Q: What stands out at this site?

A: A methionine, whose long, flexible, nonpolar side chain projects from a helix among valines and isoleucines, with acidic residues nearby. The target is a carrier domain-containing protein from Myxococcota, possibly just one domain of it, and the binder is a nanobody. Every structure and outcome here is computed; none is measured.

Q: These are the sequences, each numbered sequentially rather than by an antibody scheme.

Target: MSTETQSSIRDELLTYIKTELASPNSGDLEADTNLSGVVDSTAVMEVVVWIEGKYGFDVEIDDITPDNFGSVNTLVAYIEKHRKK

Starting binder: QVQLVESGGGLVQAGDSLTLSCAASGRTSSVFSTGWFRQHPGKEREFVASIRLLSRKPYYADSVKGRFTISRDDVKNMVYLQMNSLKPEDTAVYYCAAEEIELEGGQFEVEDYWGQGTQVTVSS

Computed backbone of the complex, before any changes:
Amino acid sequence: MSTETQSSIRDELLTYIKTELASPNSGDLEADTNLSGVVDSTAVMEVVVWIEGKYGFDVEIDDITPDNFGSVNTLVAYIEKHRKK
Amino acid sequence: QVQLVESGGGLVQAGDSLTLSCAASGRTSSVFSTGWFRQHPGKEREFVASIRLLSRKPYYADSVKGRFTISRDDVKNMVYLQMNSLKPEDTAVYYCAAEEIELEGGQFEVEDYWGQGTQVTVSS
Repeated sequence: MSTETQSSIRDELLTYIKTELASPNSGDLEADTNLSGVVDSTAVMEVVVWIEGKYGFDVEIDDITPDNFGSVNTLVAYIEKHRKK
Repeated sequence: QVQLVESGGGLVQAGDSLTLSCAASGRTSSVFSTGWFRQHPGKEREFVASIRLLSRKPYYADSVKGRFTISRDDVKNMVYLQMNSLKPEDTAVYYCAAEEIELEGGQFEVEDYWGQGTQVTVSS
């Protein structure tokens, strides 16, 4: 998987979270920002639905963990690992 | 907290249909999925069907695919399991179950909630 593809996923995901889901305190959201301080449980479910529709795979509830969902960077890695080739 | 109450079980003949209902109450806004498991006598609970509440995407065990349909009524906070073409093998206690995502203290946690179960008996 190319670095350019991961960068595109990162930018789309940052934009989605910043514009649609983040709290008023998320103005400085960056790819390594801890998402648990920015989004709530309902927003996490919306992120899951957005990922499933955008990248074409089902997110398992057991994968909703800090290792995978802790930041935009980890989420990009999770998406790259699971999306259909 | 989420509370689940099942209804609709009973005694039917092979080939009949039944609809099970699961009423959810409490803090349901972060429920990820709701579904059905069943327990045959002396066996562990096995997955039957589930539905993702936000996307409404359904999932089925192979043994019920094509015969059972899961659906959701958002207004009533109800999940239904329509069971068609019932077989004696479908005899079990059916449990409603829900998975909730909680984000507390910077950690994601999955909480499972279960109903008390409803008996389905299919006689030949």

Where do they meet?

A: The binder's F32 in CDR1 and L54 in CDR2 lie against that methionine, the target's M45. CDR2 also reaches the target's E52 and D58, while CDR3 runs from its S36 to its F69. All mutations are in the binder, and each mutant is built on and compared with the best design so far.

Q: How does G106T change affinity for the target?

A: It is predicted to leave it about unchanged, so glycine stays. This CDR3 position only grazes the target's S36, and threonine adds just a brush with N34.

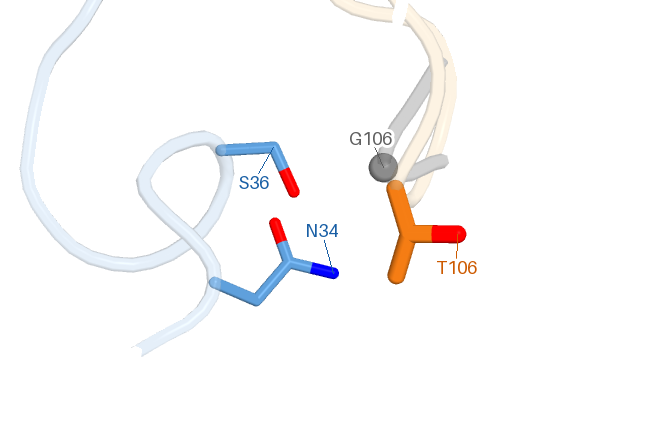
G106T beside the target's N34 and S36, with the old side chain gray, the new one orange and target residues blue. The close-ups each come from a single predicted structure, whose polar contacts are dashed; the text goes by what most predictions agree on, which may be fewer bonds.

Q: After F32V, E99F and V110I, does the binder bind more or less avidly?

A: Far less avidly, the prediction suggests, and no reliable pose emerges. All three original residues touch the target's I61, and F32 also covers its M45 and I64. Reshaping them together may spoil that fit, but no single mutation can be blamed.

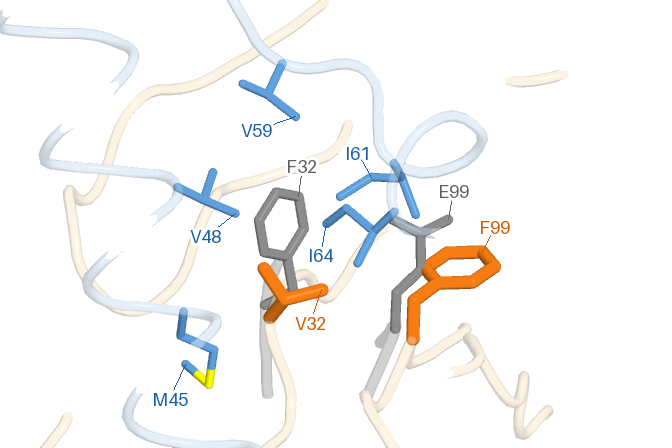
F32V and E99F near the target's M45, V48, V59, I61 and I64.

Q: Before I order Y59S with I101R, does the pair hurt binding?

A: Yes, predicted binding suffers badly, leaving the pose uncertain. The binder's Y59 hydrogen-bonds to the target's D58, which serine may be too short to reach. I101 bonds through its backbone to the target's S41, and arginine brings charge into largely nonpolar surroundings. Either could matter.

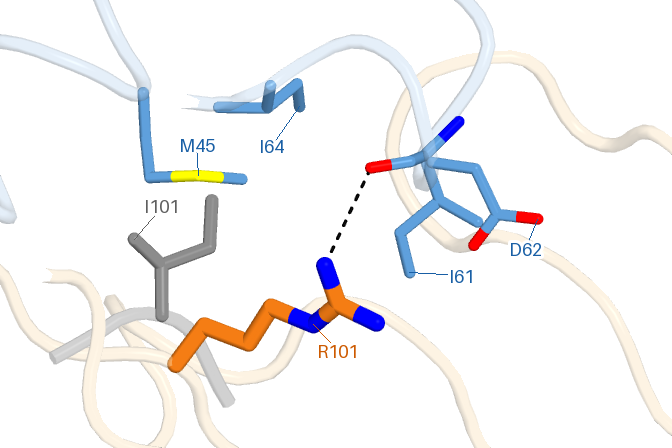
I101R near the target's M45, I61, D62 and I64.

Q: How does Q107G change affinity?

A: It is predicted to raise it, making this the best design so far. Neither residue holds steady contact with the target, but the binder's L103 trades its backbone hydrogen bond to the target's S41 for packing against S41 and V44. Glycine may let CDR3 bend more comfortably.

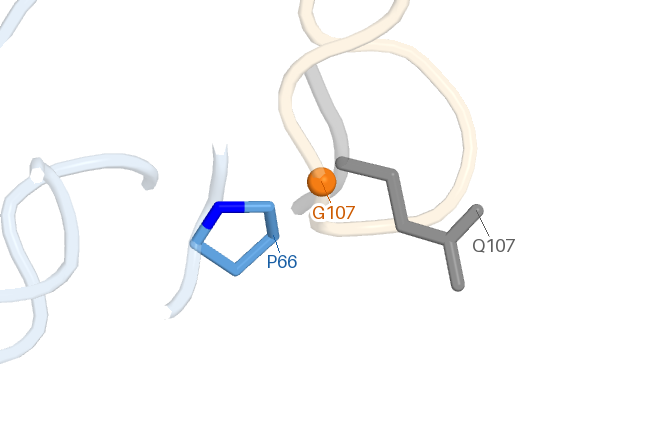
Q107G near the target's P66.

Q: With S29Q and I101T, is binding more or less avid?

A: Much less avid, by prediction, with no dependable pose. S29 in CDR1 only skims the target's T42 and M45, whereas I101 now rests against its I64. Smaller, polar threonine may fill that space poorly, though the mutations aren't separated.

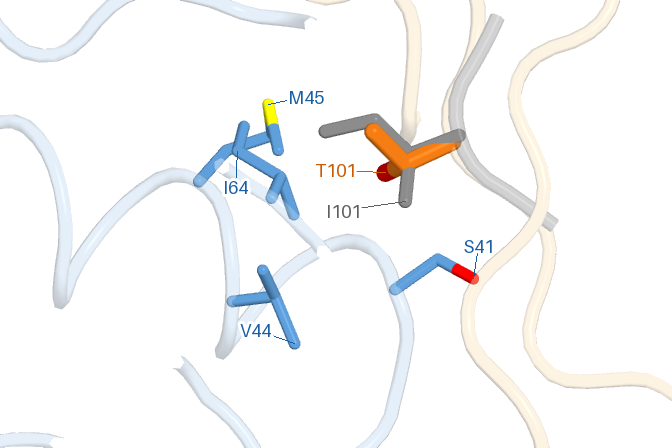
I101T among the target's S41, V44, M45 and I64.

Q: Before V31T goes on the order sheet, does it hurt binding?

A: No, it is predicted to be essentially neutral, and it isn't kept. These similarly shaped CDR1 side chains both just graze the target's M45. The binder's L103 loses contact with the target's V44, at no evident cost.

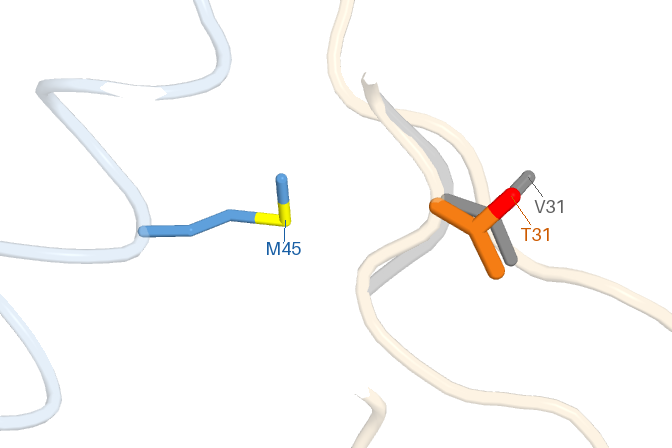
V31T beside the target's M45.

Q: What does F108P do to affinity?

A: It raises predicted affinity and is carried forward. In CDR3, phenylalanine spans the target's V44, I64, T65, P66 and F69; proline keeps only V44 and F69. However, the binder's I101 settles against the target's S41 and V44, and G105 gains a backbone hydrogen bond to the target's N34. Proline may hold the loop in a shape that seats its neighbors better.

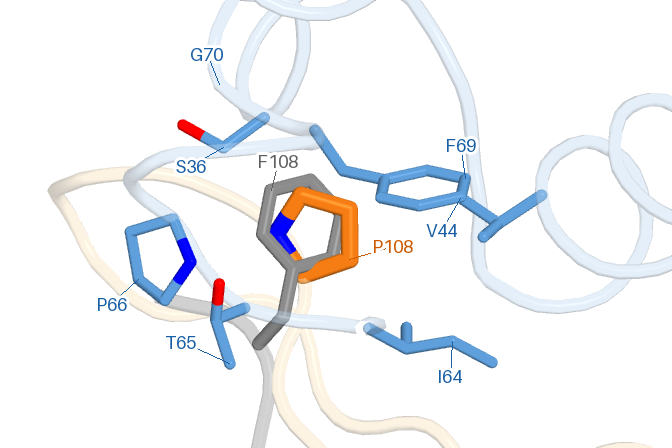
F108P with the target's V44, I64, T65, P66 and F69.

Q: After S55W, does the binder hold on more or less avidly?

A: Far less avidly, in the model. Serine in CDR2 hardly reaches the target's V49, while tryptophan presses against V49 and E52. Yet the binder's Y59 loses its hydrogen bond to the target's D58, and I101 leaves the target's S41. The bulky ring may disturb the wider fit.

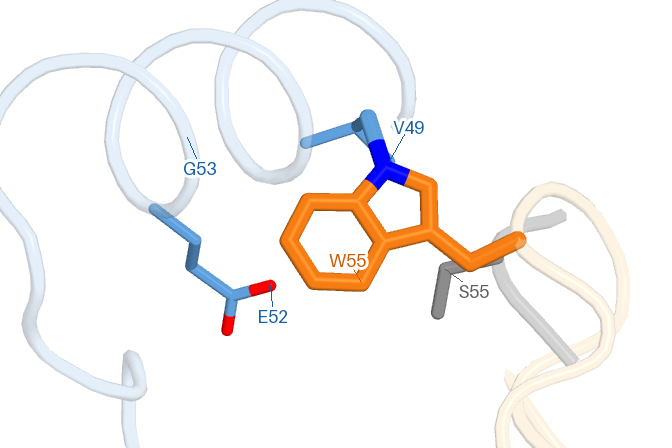
S55W beside the target's V49, E52 and G53.

Q: Before I order F32R with L103D, do they hurt binding?

A: Yes, severely in the prediction, which finds no convincing pose. F32 nestles among the target's M45, V48, I61 and I64, an unwelcoming place for charge. L103 lies against the target's S36 and D40, and D40 could repel an aspartate. Both explanations are plausible.

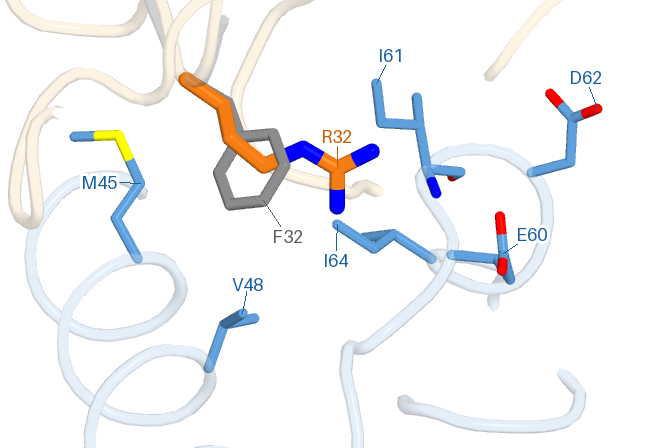
F32R, laid onto the earlier design's pose, among the target's M45, V48, I61 and I64.

Q: How does G107V change affinity?

A: It is predicted to lower it sharply. Glycine lightly touches the target's N34, S36 and P66, while valine leans on P66. Some packing appears elsewhere, but the binder's G105, L103 and I101 lose their contacts with the target's N34, S36 and S41, respectively. Branched valine probably restricts a bend that glycine allows.

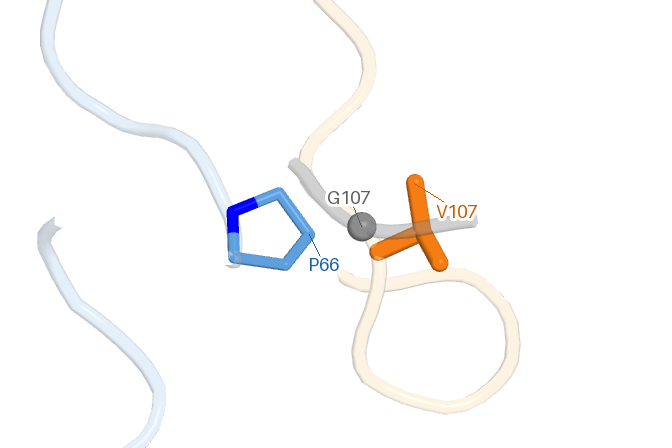
G107V near the target's P66, with the old binder laid onto the new pose.

Q: After S30G, G107P and V110R, is binding more or less avid?

A: Much less avid, the model indicates. Position 30 stays marginal, and proline at 107 finds no steady partner. R110 gains a salt bridge to the target's D62 but gives up valine's contact with I64, and the binder's I101 leaves the target's S41 and V44. Lost packing may outweigh the bridge, though the cause isn't isolated.

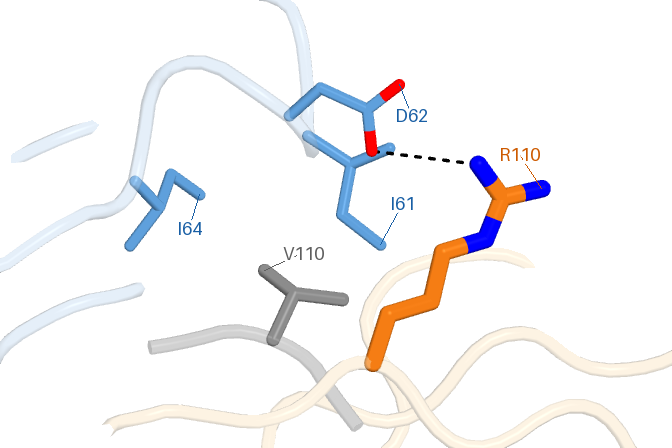
V110R with the target's I61, D62 and I64.

Q: Before I order P108N, does it hurt binding?

A: Yes, computed binding suffers greatly, and the pose becomes unreliable. Proline sits against the target's V44 and F69. Asparagine probably fits poorly because it puts a polar amide on that oily patch and relaxes the backbone.

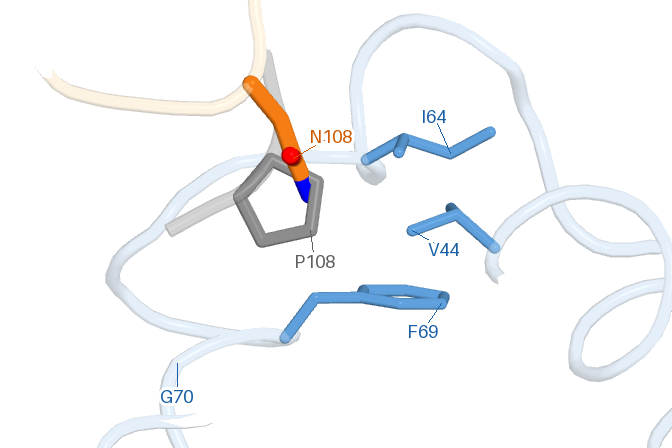
P108N with the target's V44, I64, F69 and G70.

Q: How do V31T, E109Y and D112Y change affinity?

A: They are predicted to raise it, and all three join the best design so far. T31 still skims the target's M45, Y109 lies on its P66 as glutamate did, and Y112 newly brushes its I61 and D62. The binder's K57 gains a salt bridge to the target's E52 and P108 reaches the target's I64 and T65, although I101 and G105 lose backbone hydrogen bonds. V31T alone looked neutral earlier, so removing negative charge near an acidic target may be what helps.

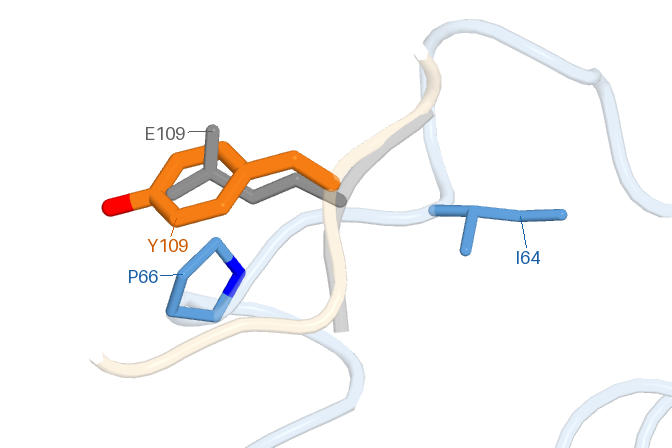
E109Y near the target's I64 and P66.

Q: After F32R, Y59F and G107E, does it bind more or less avidly?

A: Far less avidly, by prediction, without a trustworthy pose. Arginine again replaces the ring in the target's nonpolar patch, phenylalanine lacks the hydroxyl that bonds to the target's D58, and glutamate replaces the flexible CDR3 glycine. Their effects can't be separated.

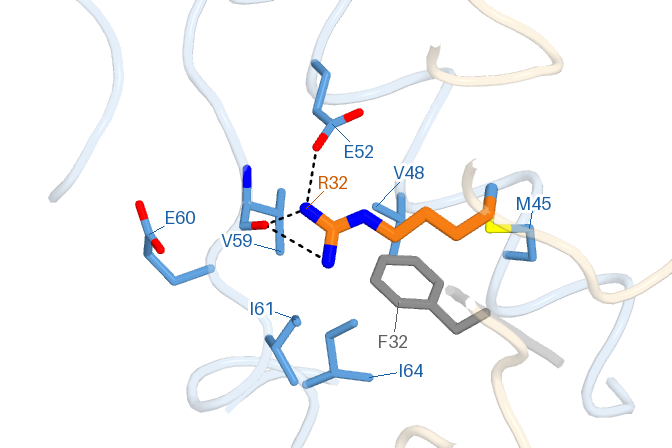
F32R near the target's M45, V48, I61 and I64.

Q: Before I order S30Q, S33D and P108I, do they hurt binding?

A: Yes, predicted binding suffers. Q30 now rests on the target's S41, and D33, like serine, only grazes its I61. I108 keeps the target's V44 and F69 but swaps I64 and T65 for L35 and S36. The binder's G106 gains backbone hydrogen bonds, while K57 and Y59 lose their bonds to the target's E52 and D58. Those CDR2 losses may outweigh the gains.

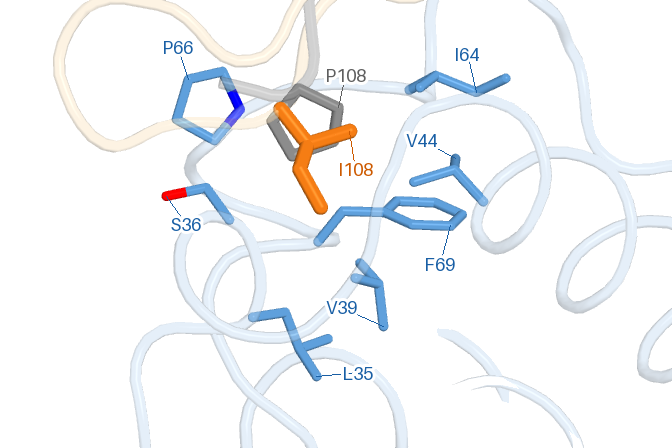
P108I with the target's L35, S36, V44 and F69.

Q: How do I101P and Y112E change affinity?

A: They are predicted to lower it steeply, and the pose shifts. Proline keeps the target's M45 and I64 but loses S41 and V44, while glutamate drops tyrosine's light contact with the target's I61 and D62. The binder's F32 also leaves the target's V48. Poorer packing and charge repulsion could both contribute.

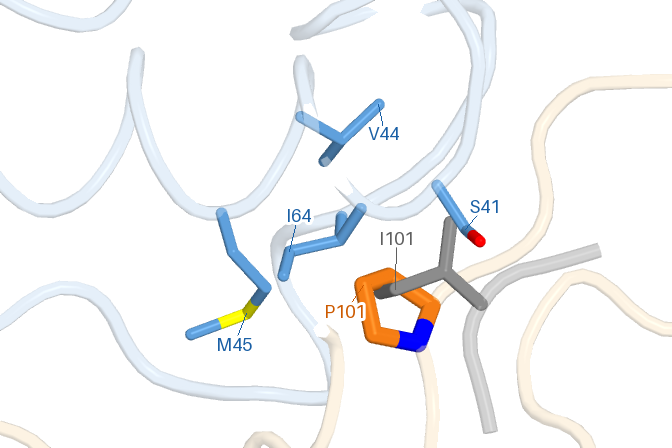
I101P among the target's S41, V44, M45 and I64.

Q: After L53I and E104G, is binding more or less avid?

A: More avid, the model suggests, so both are kept. Position 53 in CDR2 has no steady contact either way. Unlike glutamate, G104 engages the target, hydrogen-bonding through its backbone to S36. The binder's I101, G105 and V110 gain backbone bonds to the target's S41, N34 and I64, while L103 and P108 shed some packing. Glycine may let CDR3 lie closer, though it isn't tried alone.

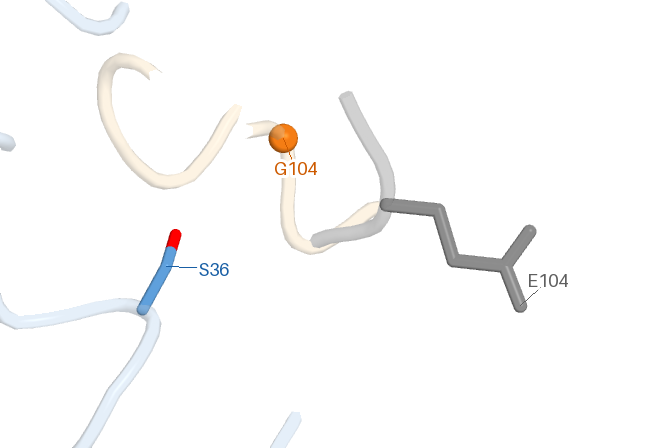
E104G beside the target's S36.

Q: Before I order F32L, does it hurt binding?

A: No, it is predicted to be about neutral, and phenylalanine stays. Leucine keeps the target's M45 and I61 while losing V48 and I64. The binder's R52 picks up the target's I61, and I101 loses its backbone bond. A sizeable nonpolar side chain seems sufficient here.

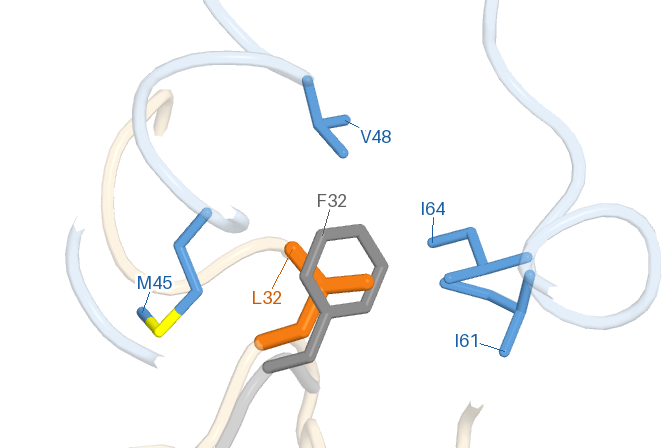
F32L among the target's M45, V48, I61 and I64.

Q: How does G106R change affinity?

A: Predicted affinity hardly moves, so glycine remains. It skims the target's N34, P66 and G70, while arginine lies against P66 without forming a salt bridge. This position seems tolerant.

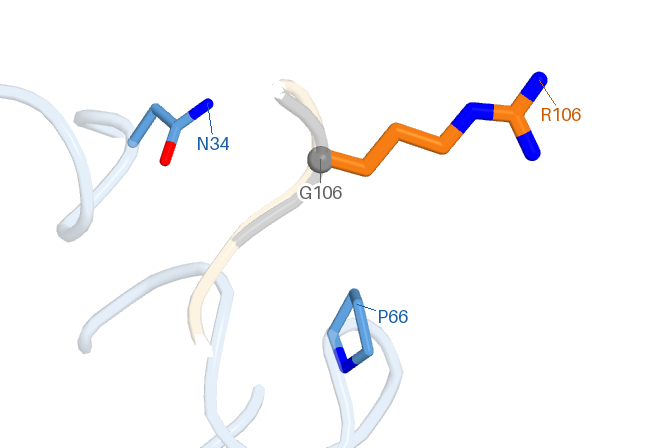
G106R near the target's N34 and P66.

Q: Which design is best overall?

A: The one carrying V31T, L53I, E104G, Q107G, F108P, E109Y and D112Y. It is predicted to bind far better than the start, with a confidently modelled interface.

Its sequence: QVQLVESGGGLVQAGDSLTLSCAASGRTSSTFSTGWFRQHPGKEREFVASIRILSRKPYYADSVKGRFTISRDDVKNMVYLQMNSLKPEDTAVYYCAAEEIELGGGGPYVEYYWGQGTQVTVSS

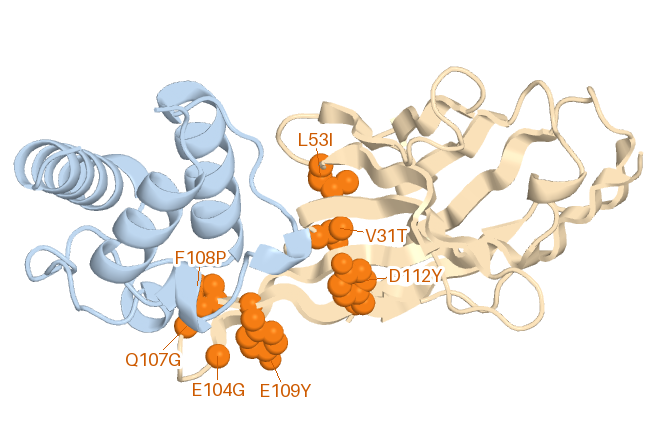
The whole final complex, with the target pale blue, the binder pale orange and side chains that differ from the start as orange spheres.

Q: What does this target want from a binder?

A: The predictions favor nonpolar cover for the target's V44, M45, V48, V49, I61, I64 and F69. The binder supplies it with phenylalanine or leucine at 32, L54, I101, P108 and V110. At the acidic rim, its R52 and K57 pair with the target's E52 and D58, Y59 rests against D58, and Y112 hydrogen-bonds to D62.

CDR3's shape appears just as important. The predictions favor glycine at 107, proline at 108 and probably glycine at 104, with the backbone bonding to the target's N34, S36, S41 and I64. They argue against tryptophan at 55, valine at 107 and asparagine at 108. Arginine at 32, replacements for I101 and added acidic residues also look risky, though these appear only alongside other mutations.